A binder for the MaoC-like domain-containing protein from Mycobacteriales has to cover an exposed stretch of β-strands and loops where acidic and basic side chains lie among small nonpolar patches. The chemical problem is to shield those patches from water while accommodating the charges around them. All structures and outcomes here are computed, with effects on binding inferred from models of the complex and not from experiment.

Target sequence: MRSDSAASTATLAADDLEIGQRYDLGLFAVTESDIIDFSNHWDPQPFHCDPEVAREGYFGGIIASGVHTFAIFQRLAASAIYSSWAVIAGRRISDIELPRPVRGGMELHGSVTVVDIRHDKPGRSLVCIAGQLTAGEETVFSLRCEMYVRNTAS

Starting binder sequence: GDDDDDESAEEIYQIFTAFVREKLKSGDISSEDARAMIEAAVDILSSTSSGSDSDSGRRVYRRFLDFLEENLGADFAEEFREFRREYRERRRRR

Computed backbone of the complex, before any changes:
């Protein structure tokens, strides 16, 4: 039986993080039905929701909402790293870029790099990450995120 | 030489970030410089196509050297070149 005390107590404080560290967030397979379902709830523009309208439009088919693409990144990041970091709260999300459309059938690979760690107060640091999603070698999403992370106690 | 290595882009990135951490710890660069160097490395990795073959590693390495020379000077770029050499030797011996 695997000891879950090492895994469950492996919450990383800011002191355990290093500038330049990269994290592989894994993969997310995107389907057109997921795109349509998400967009009908959160971004109901016709070219995100209606295949007929989308096919006749600028993009030639359904593309994911930018909000959906960000949600995919956040899901991957939360599962792979934020759940293991002693995160207090997000502070700022900035520099969101959507350089390529996301379509059904794509497999998105997520990654995060720690680009800055600033000691803020004895109990916490401000950690900045650069995040991205790629489809093959093409970037489809990137952002910067600042969050407060607890320092090691005492 | 430098041109004979088989390092992947990811391996070069890890050597570069070890160099940044060392220079930050020694006080040779500021936190702002360190962030700028890491941000540049992220951009270089993102913009250097052709996957993970040794050709991409060589291109990434040269772009890191070019960045250092342009922004921190030729002597600093040479420090990175020497750091990489020493880093590789230590890993092989240990």
């Amino acid at each position: 039986m695997r000891s879950d005390s090492a895994a469950s107590t492996a919450t990383l404080a800011a002191d355990d993080l290093e500038i330049g560290q990269r994290y592989d967030l894994g993969l997310f397979a995107v389907t057109e039905s997921d795109i349509i379902d998400f967009s009908n709830h959160w971004d109901p523009q016709p070219f995100h929701c209606d295949p007929e309208v989308a096919r006749e439009g600028y993009f030639g088919g359904i593309i994911a909402s930018g909000v959906h693409t960000f949600a995919i990144f956040q899901r991957l990041a939360a599962s792979a790293i934020y759940s293991s970091w002693a995160v207090i709260a997000g502070r700022r999300i900035s520099d969101i870029e959507l350089p390529r459309p996301v379509r059904g059938g794509m497999e998105l690979h997520g990654s995060v790099t720690v680009v800055d760690i600033r000691h803020d107060k004895p109990g916490r640091s401000l950690v900045c990450i650069a995040g991205q999603l790629t489809a093959g070698e093409e970037t489809v999403f990137s952002l910067r995120c600042e969050m407060y992370v607890r320092n090691t106690a005492s | 030489g430098d041109d004979d290595d088989d390092e992947s882009a990811e391996e070069i990135y890890q050597i570069f970030t070890a160099f940044v951490r060392e220079k930050l710890k020694s006080g040779d660069i500021s936190s702002e410089d360190a962030r700028a160097m890491i941000e540049a490395a992220v951009d270089i990795l993102s913009s250097t196509s052709s996957g993970s073959d040794s050709d991409s590693g060589r291109r990434v390495y040269r772009r890191f050297l070019d960045f250092l020379e342009e922004n921190l000077g030729a002597d600093f770029a040479e420090e990175f070149r020497e750091f990489r050499r020493e880093y590789r030797e230590r890993r092989r011996r240990r």

The binder, a 94-residue miniprotein, meets the site mainly through its first two helices. Each variant is built on, and compared with, the best design so far, called the template. Mutations always refer to the binder.

The first variant carries Tyr13Phe, Ser31Arg and Asp43Glu, and is predicted to bind more tightly. In helix 1, Phe13 gives up a hydrogen bond to the backbone of target Gly20 and lies against target Arg22 and Thr113. In helix 2, Arg31 reaches target Asp116 and Arg118, forming a salt bridge with the former, where serine had no lasting contact. Glu43 finds no steady partner. The new ion pair is a plausible source of the gain, though it is not tested alone. This variant becomes the template.

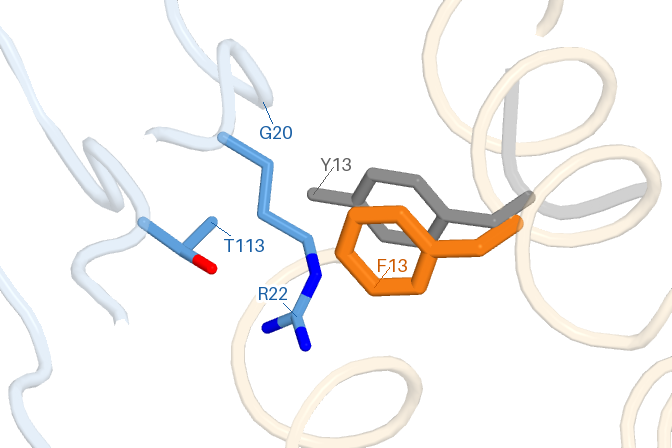
Tyr13Phe beside target Gly20, Arg22 and Thr113, with the old side chain gray, the new one orange and target residues blue. In every panel, a dashed line is a polar contact in that particular model; a bond that most other predictions lack is treated as absent in the text.

With Arg21Tyr, Leu24Val and Arg31Glu, predicted binding is far weaker. No reliable complex emerges, so only the old contacts offer clues. Arg21, in helix 1, pairs with target Glu18 and hydrogen-bonds to the backbone of target Ile19, which Leu24 only grazes. Tyrosine removes that positive charge, while Glu31 would put an acid near target Asp116.

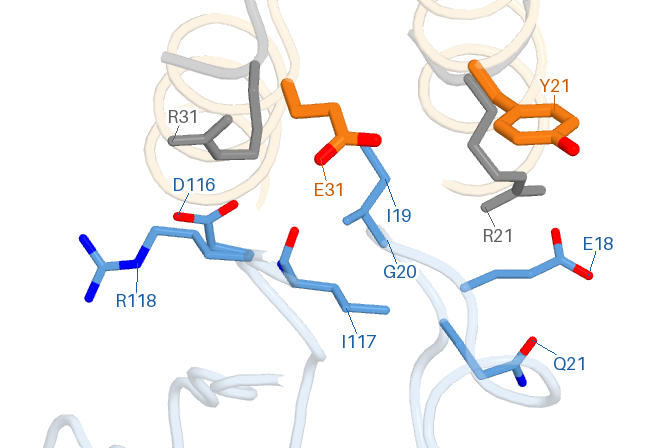
Arg21Tyr and Arg31Glu laid onto the template's pose, near target Glu18, Ile19, Asp116 and Arg118.

Combining Arg21Ile, Leu45Tyr and Ser50Tyr is predicted to be severely damaging. Ile21 touches target Ile19 but can supply neither the salt bridge nor the hydrogen bond. Tyr45 in helix 2 stays against target Arg22, Tyr50 in the following loop meets target Glu137, and Arg31 gains a hydrogen bond to the target backbone. These contacts apparently do not compensate.

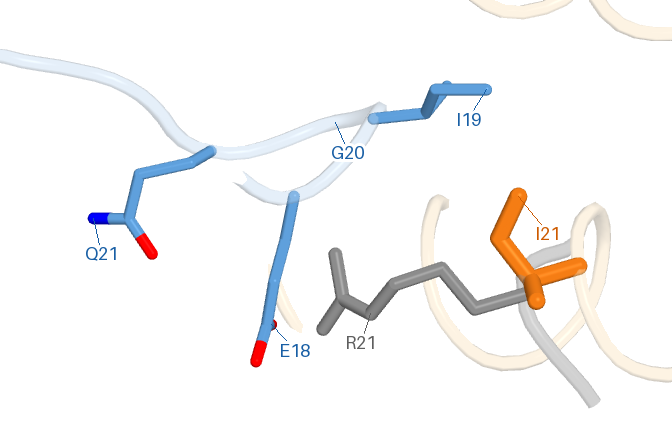
Arg21Ile beside target Glu18, Ile19, Gly20 and Gln21.

Ile38Val, Ser46Gln and Ser52Lys together are predicted to be advantageous. Val38, in helix 2, keeps contact with target Gly20 and Val115 and, although smaller, also meets target Ile19, against which Arg21 no longer rests. The longer Gln46 settles against target Gln132, while Lys52 in the loop merely brushes target Glu137. A closer fit along helix 2 may explain the gain. All three mutations pass into the template, where Glu43 is also modelled pairing with target Arg144.

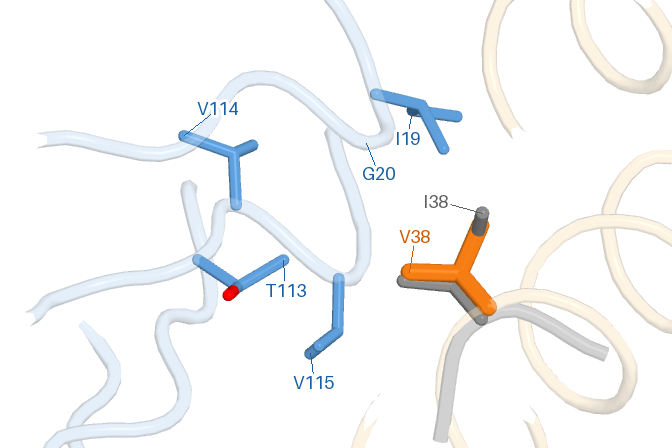
Ile38Val beside target Ile19, Gly20, Thr113, Val114 and Val115.

A variant with Thr17Gly, Arg21Lys and Leu24Tyr is predicted to bind much more weakly. Lys21 preserves the salt bridge to target Glu18 but loses the backbone hydrogen bond to target Ile19. Gly17 gives up most of threonine's contact with target Gly20 and may loosen helix 1, while Tyr24 remains peripheral.

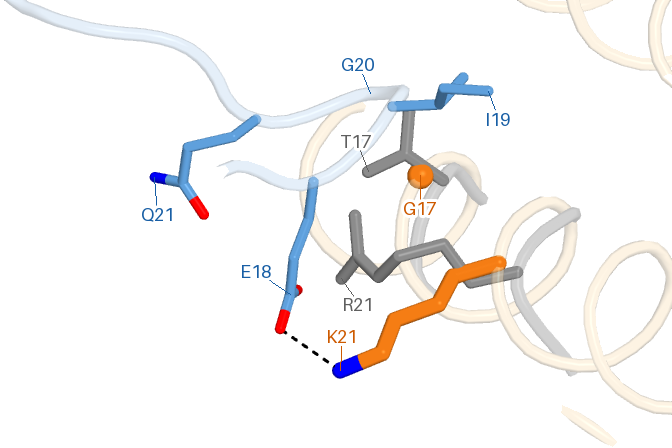
Arg21Lys and Thr17Gly beside target Glu18, Ile19, Gly20 and Gln21.

When Arg21Lys comes with Ser49Arg and Ala74Glu, predicted binding is weaker. Again lysine pairs with target Glu18 without bonding to the backbone, which suggests that arginine's branched guanidinium group offers more than charge. Arg49 in the loop may add repulsion from nearby target Arg22, and Glu74 in helix 4 stays out of the interface.

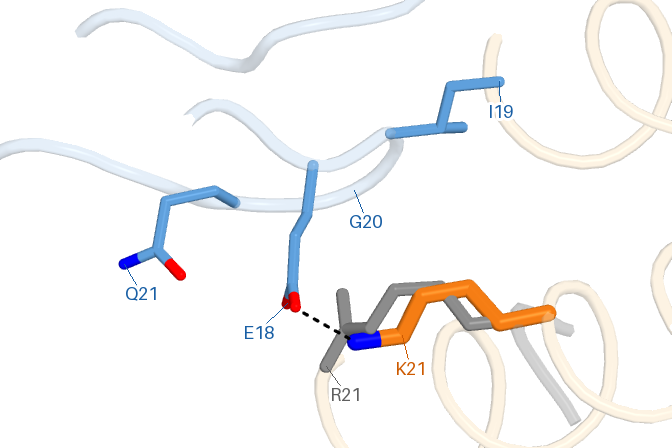
Arg21Lys beside target Glu18, Ile19, Gly20 and Gln21.

Phe13Leu, Arg21Phe and Arg31Thr are predicted to be strongly damaging as a set. The complex cannot be modelled with confidence. The mutations remove the partners of target Glu18 and Asp116, along with the ring that lay against target Arg22 and Thr113, so the loss cannot be assigned to one position.

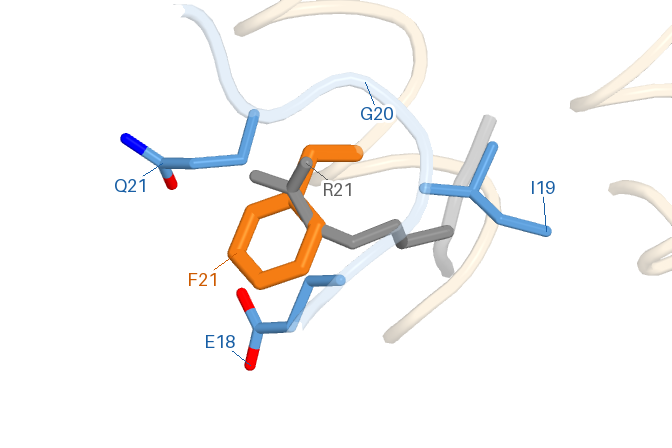
Arg21Phe near target Glu18, Ile19, Gly20 and Gln21.

Predicted binding is much weaker with Glu39Arg, Leu45Thr and Ser49Ala. In helix 2, Glu39 lies against target Val115 and pairs with target Arg144. Arg39 finds a different partner in target Asp95, but leaves Val115 and places its positive charge beside Arg144, probably a poor exchange. Thr45 largely withdraws from target Arg22, and Ala49 remains marginal.

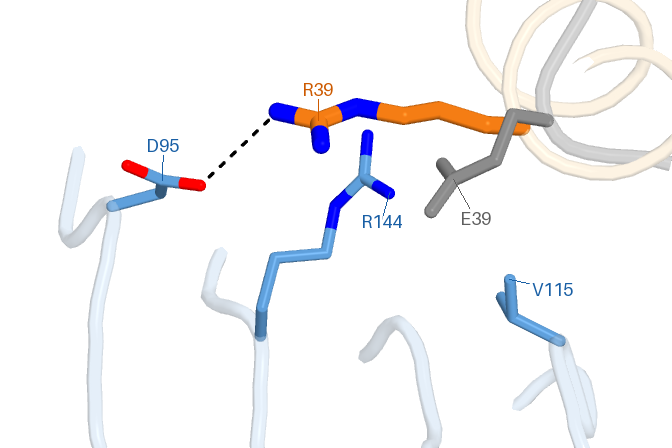
Glu39Arg among target Asp95, Val115 and Arg144.

The variant bearing Arg21Phe, Glu39Gln and Val42Ala is predicted to bind far more weakly. Phe21 retains only contact with target Ile19, and Gln39 offers target Arg144 a neutral hydrogen bond in place of an ion pair. Ala42, in helix 2, still touches target Thr113. The binder shifts, with helix 1 gaining contacts at target Ile19 and Gly20 as Val38 loses them, perhaps because the two salt bridges had helped to position it.

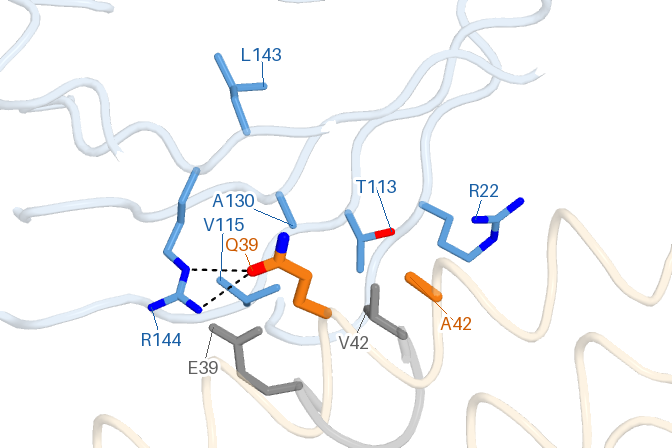
Glu39Gln and Val42Ala near target Thr113, Val115, Ala130 and Arg144.

Introducing Glu10His, Arg31Asp and Glu43Gln is predicted to be highly damaging. His10, in helix 1, trades a salt bridge with target Arg22 for a hydrogen bond and close contact. Asp31 disengages from target Asp116 and Arg118, Gln43 scarcely reaches target Arg144, and Leu45 comes away from target Arg22. The combined loss of ion pairs is the likely cause.

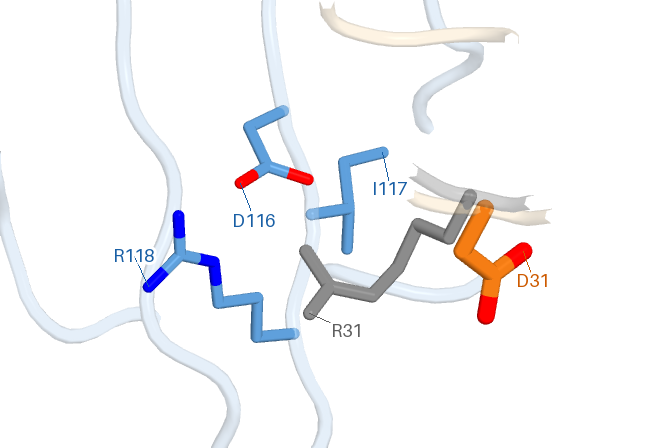
Arg31Asp near target Asp116, Ile117 and Arg118.

For Arg31Ser, Glu39Ile and Val42Ser, predicted binding is far weaker. No dependable arrangement of the two chains is found. The starting design docked with Ser31, so that reversion seems insufficient as an explanation. Losing the acid facing target Arg144 and the nonpolar cover of target Thr113 may matter as well.

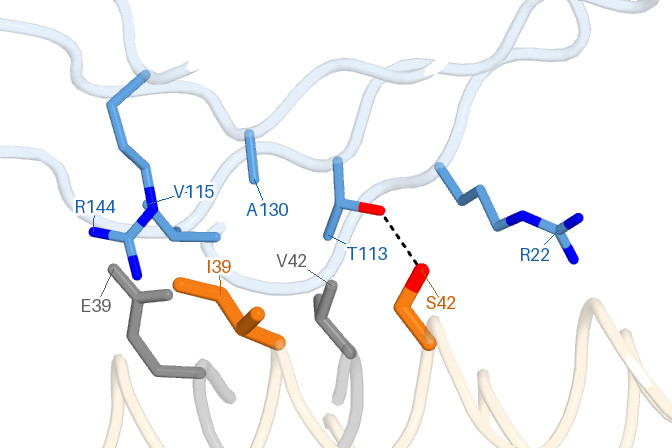
Glu39Ile and Val42Ser near target Thr113, Val115, Ala130 and Arg144.

With Arg31Lys, Glu39Tyr and Leu45Ala, the binder is predicted to bind much more weakly. Lys31, though still positive, moves from target Asp116 to Ile19. Tyr39 lies across target Val115 and Asp116 without pairing with Arg144, and Ala45 falls short of target Arg22. As at position 21, lysine does not reproduce arginine's contacts.

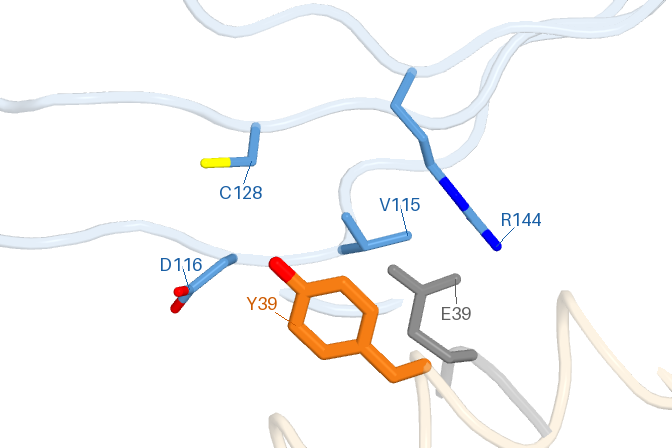
Glu39Tyr beside target Val115, Asp116, Cys128 and Arg144.

Arg35Ser, Leu45Ile and Gln46Ala are predicted to be tolerated, with essentially no change. Ser35, in helix 2, gives up a salt bridge to target Asp116 but hydrogen-bonds to the backbone of target Val115. Ile45 only skims target Arg22, and Ala46 leaves target Gln132. The lost ion pair may be dispensable because Arg31 is also available to Asp116. With no predicted gain, the template stays.

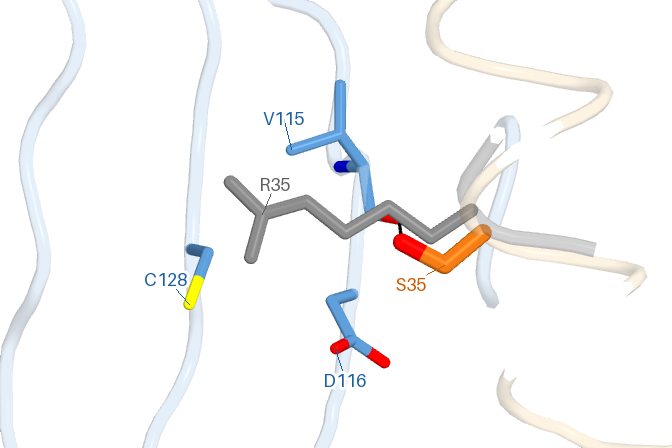
Arg35Ser beside target Val115, Asp116 and Cys128.

Leu24Ile, Glu39Asp and Ser50Asp give weaker predicted binding. Asp39 keeps the salt bridge to target Arg144 but, being a methylene shorter, loses target Val115. Arg35 now lies near the like charges of target Arg118 and Arg144, while Ile24 and Asp50 stay at the fringe. Length as well as charge seems to count at position 39.

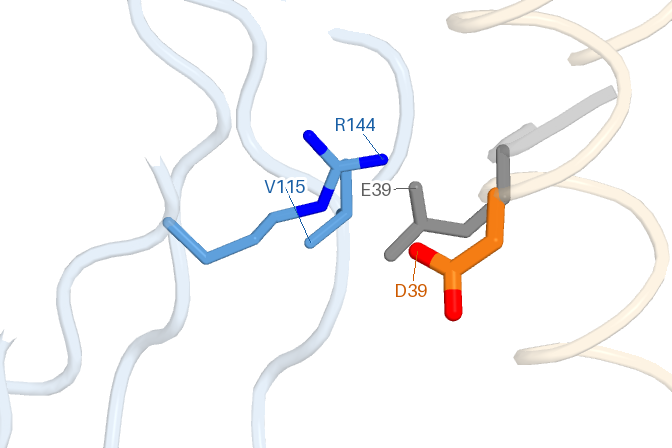
Glu39Asp with target Val115 and Arg144.

The combination of Glu39Gly, Glu43Thr and Gln46Ile is predicted to be very damaging. It yields no trustworthy model of the complex. Both acids that paired with target Arg144 are gone, as is the amide beside target Gln132, and glycine may also destabilize helix 2.

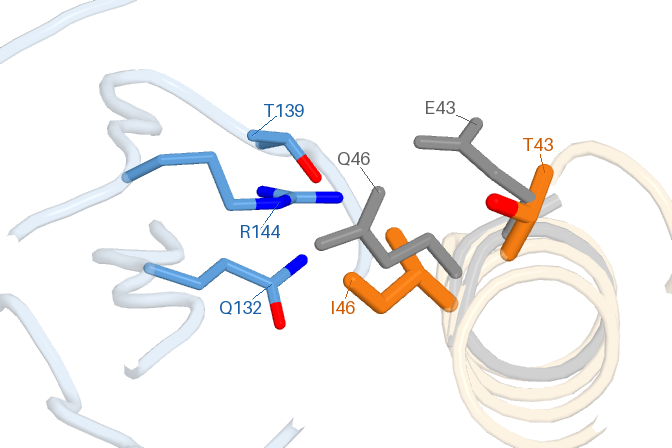
Gln46Ile and Glu43Thr laid onto the template's pose, near target Gln132, Thr139 and Arg144.

A variant with Glu39Trp, Ser50Thr and Lys52Thr is predicted to bind far more weakly. Trp39 spreads over target Val115, Ala130 and Arg144 but forms no salt bridge. The two loop mutations alter only faint contacts with target Glu137, which points toward position 39, where a broad aromatic surface appears to be no substitute for the carboxylate.

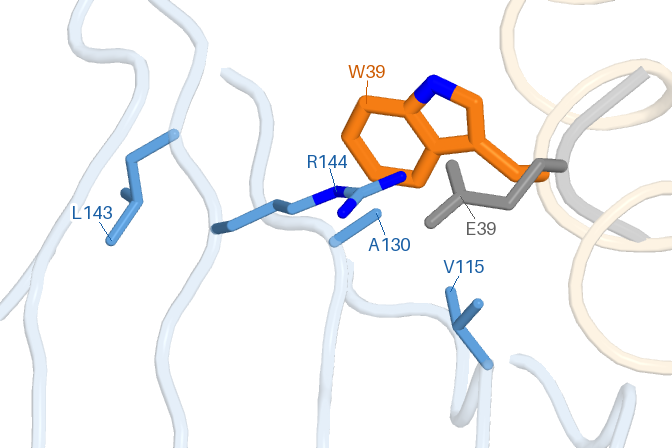
Glu39Trp beside target Val115, Ala130, Leu143 and Arg144.

Predicted binding is weaker with Glu10Arg, Glu43Trp and Gln46Glu. Arg10 abandons target Arg22, and Trp43 leaves target Arg144 without finding another partner. Glu46 stays against target Gln132 and takes up a salt bridge with Arg22, which apparently does not offset the losses.

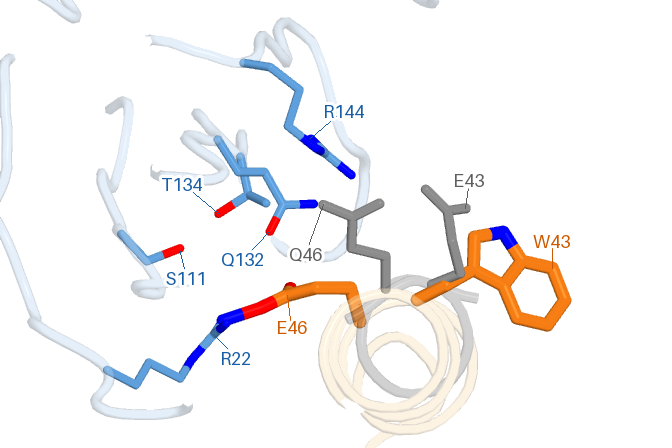
Gln46Glu and Glu43Trp near target Arg22, Gln132 and Arg144.

The best design is therefore the fourth variant, which carries Tyr13Phe, Ser31Arg, Ile38Val, Asp43Glu, Ser46Gln and Ser52Lys. Its interface is modelled with confidence, and it is predicted to bind more tightly than the starting design.

Its sequence: GDDDDDESAEEIFQIFTAFVREKLKSGDISREDARAMVEAAVEILQSTSSGKDSDSGRRVYRRFLDFLEENLGADFAEEFREFRREYRERRRRR

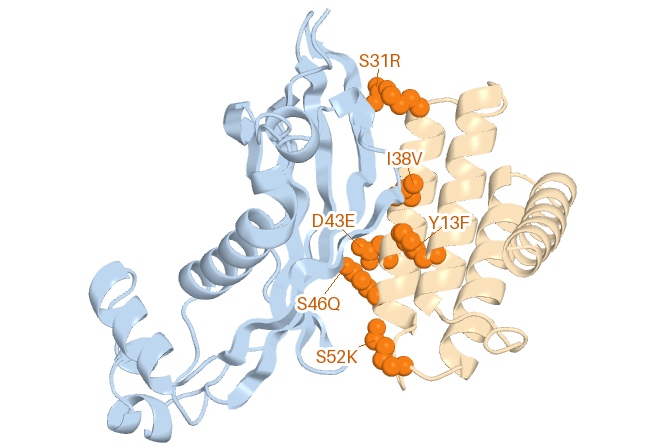
The whole final complex, with the target pale blue, the binder pale orange and side chains that differ from the start as orange spheres.

The predictions favor long charged side chains matched to the target's charges, although no mutation is tested alone. The most consistent evidence is for binder Arg21, which engages target Glu18 and the Ile19 backbone, and binder Glu39, which spans target Val115 and Arg144. Every variant replacing either is predicted to bind more weakly. Arginine is also favored at binder position 31, facing target Asp116, as is glutamate at positions 10 and 43, facing target Arg22 and Arg144.

Between these ion pairs, the favored design places Phe13, Thr17, Val38 and Val42 over target Ile19, Gly20, Thr113 and Val115, while binder positions 35, 45 and 46 appear more forgiving. The predictions argue against exchanging the paired charges for aromatic or aliphatic groups, reversing them, or assuming that lysine can stand in for arginine and aspartate for glutamate.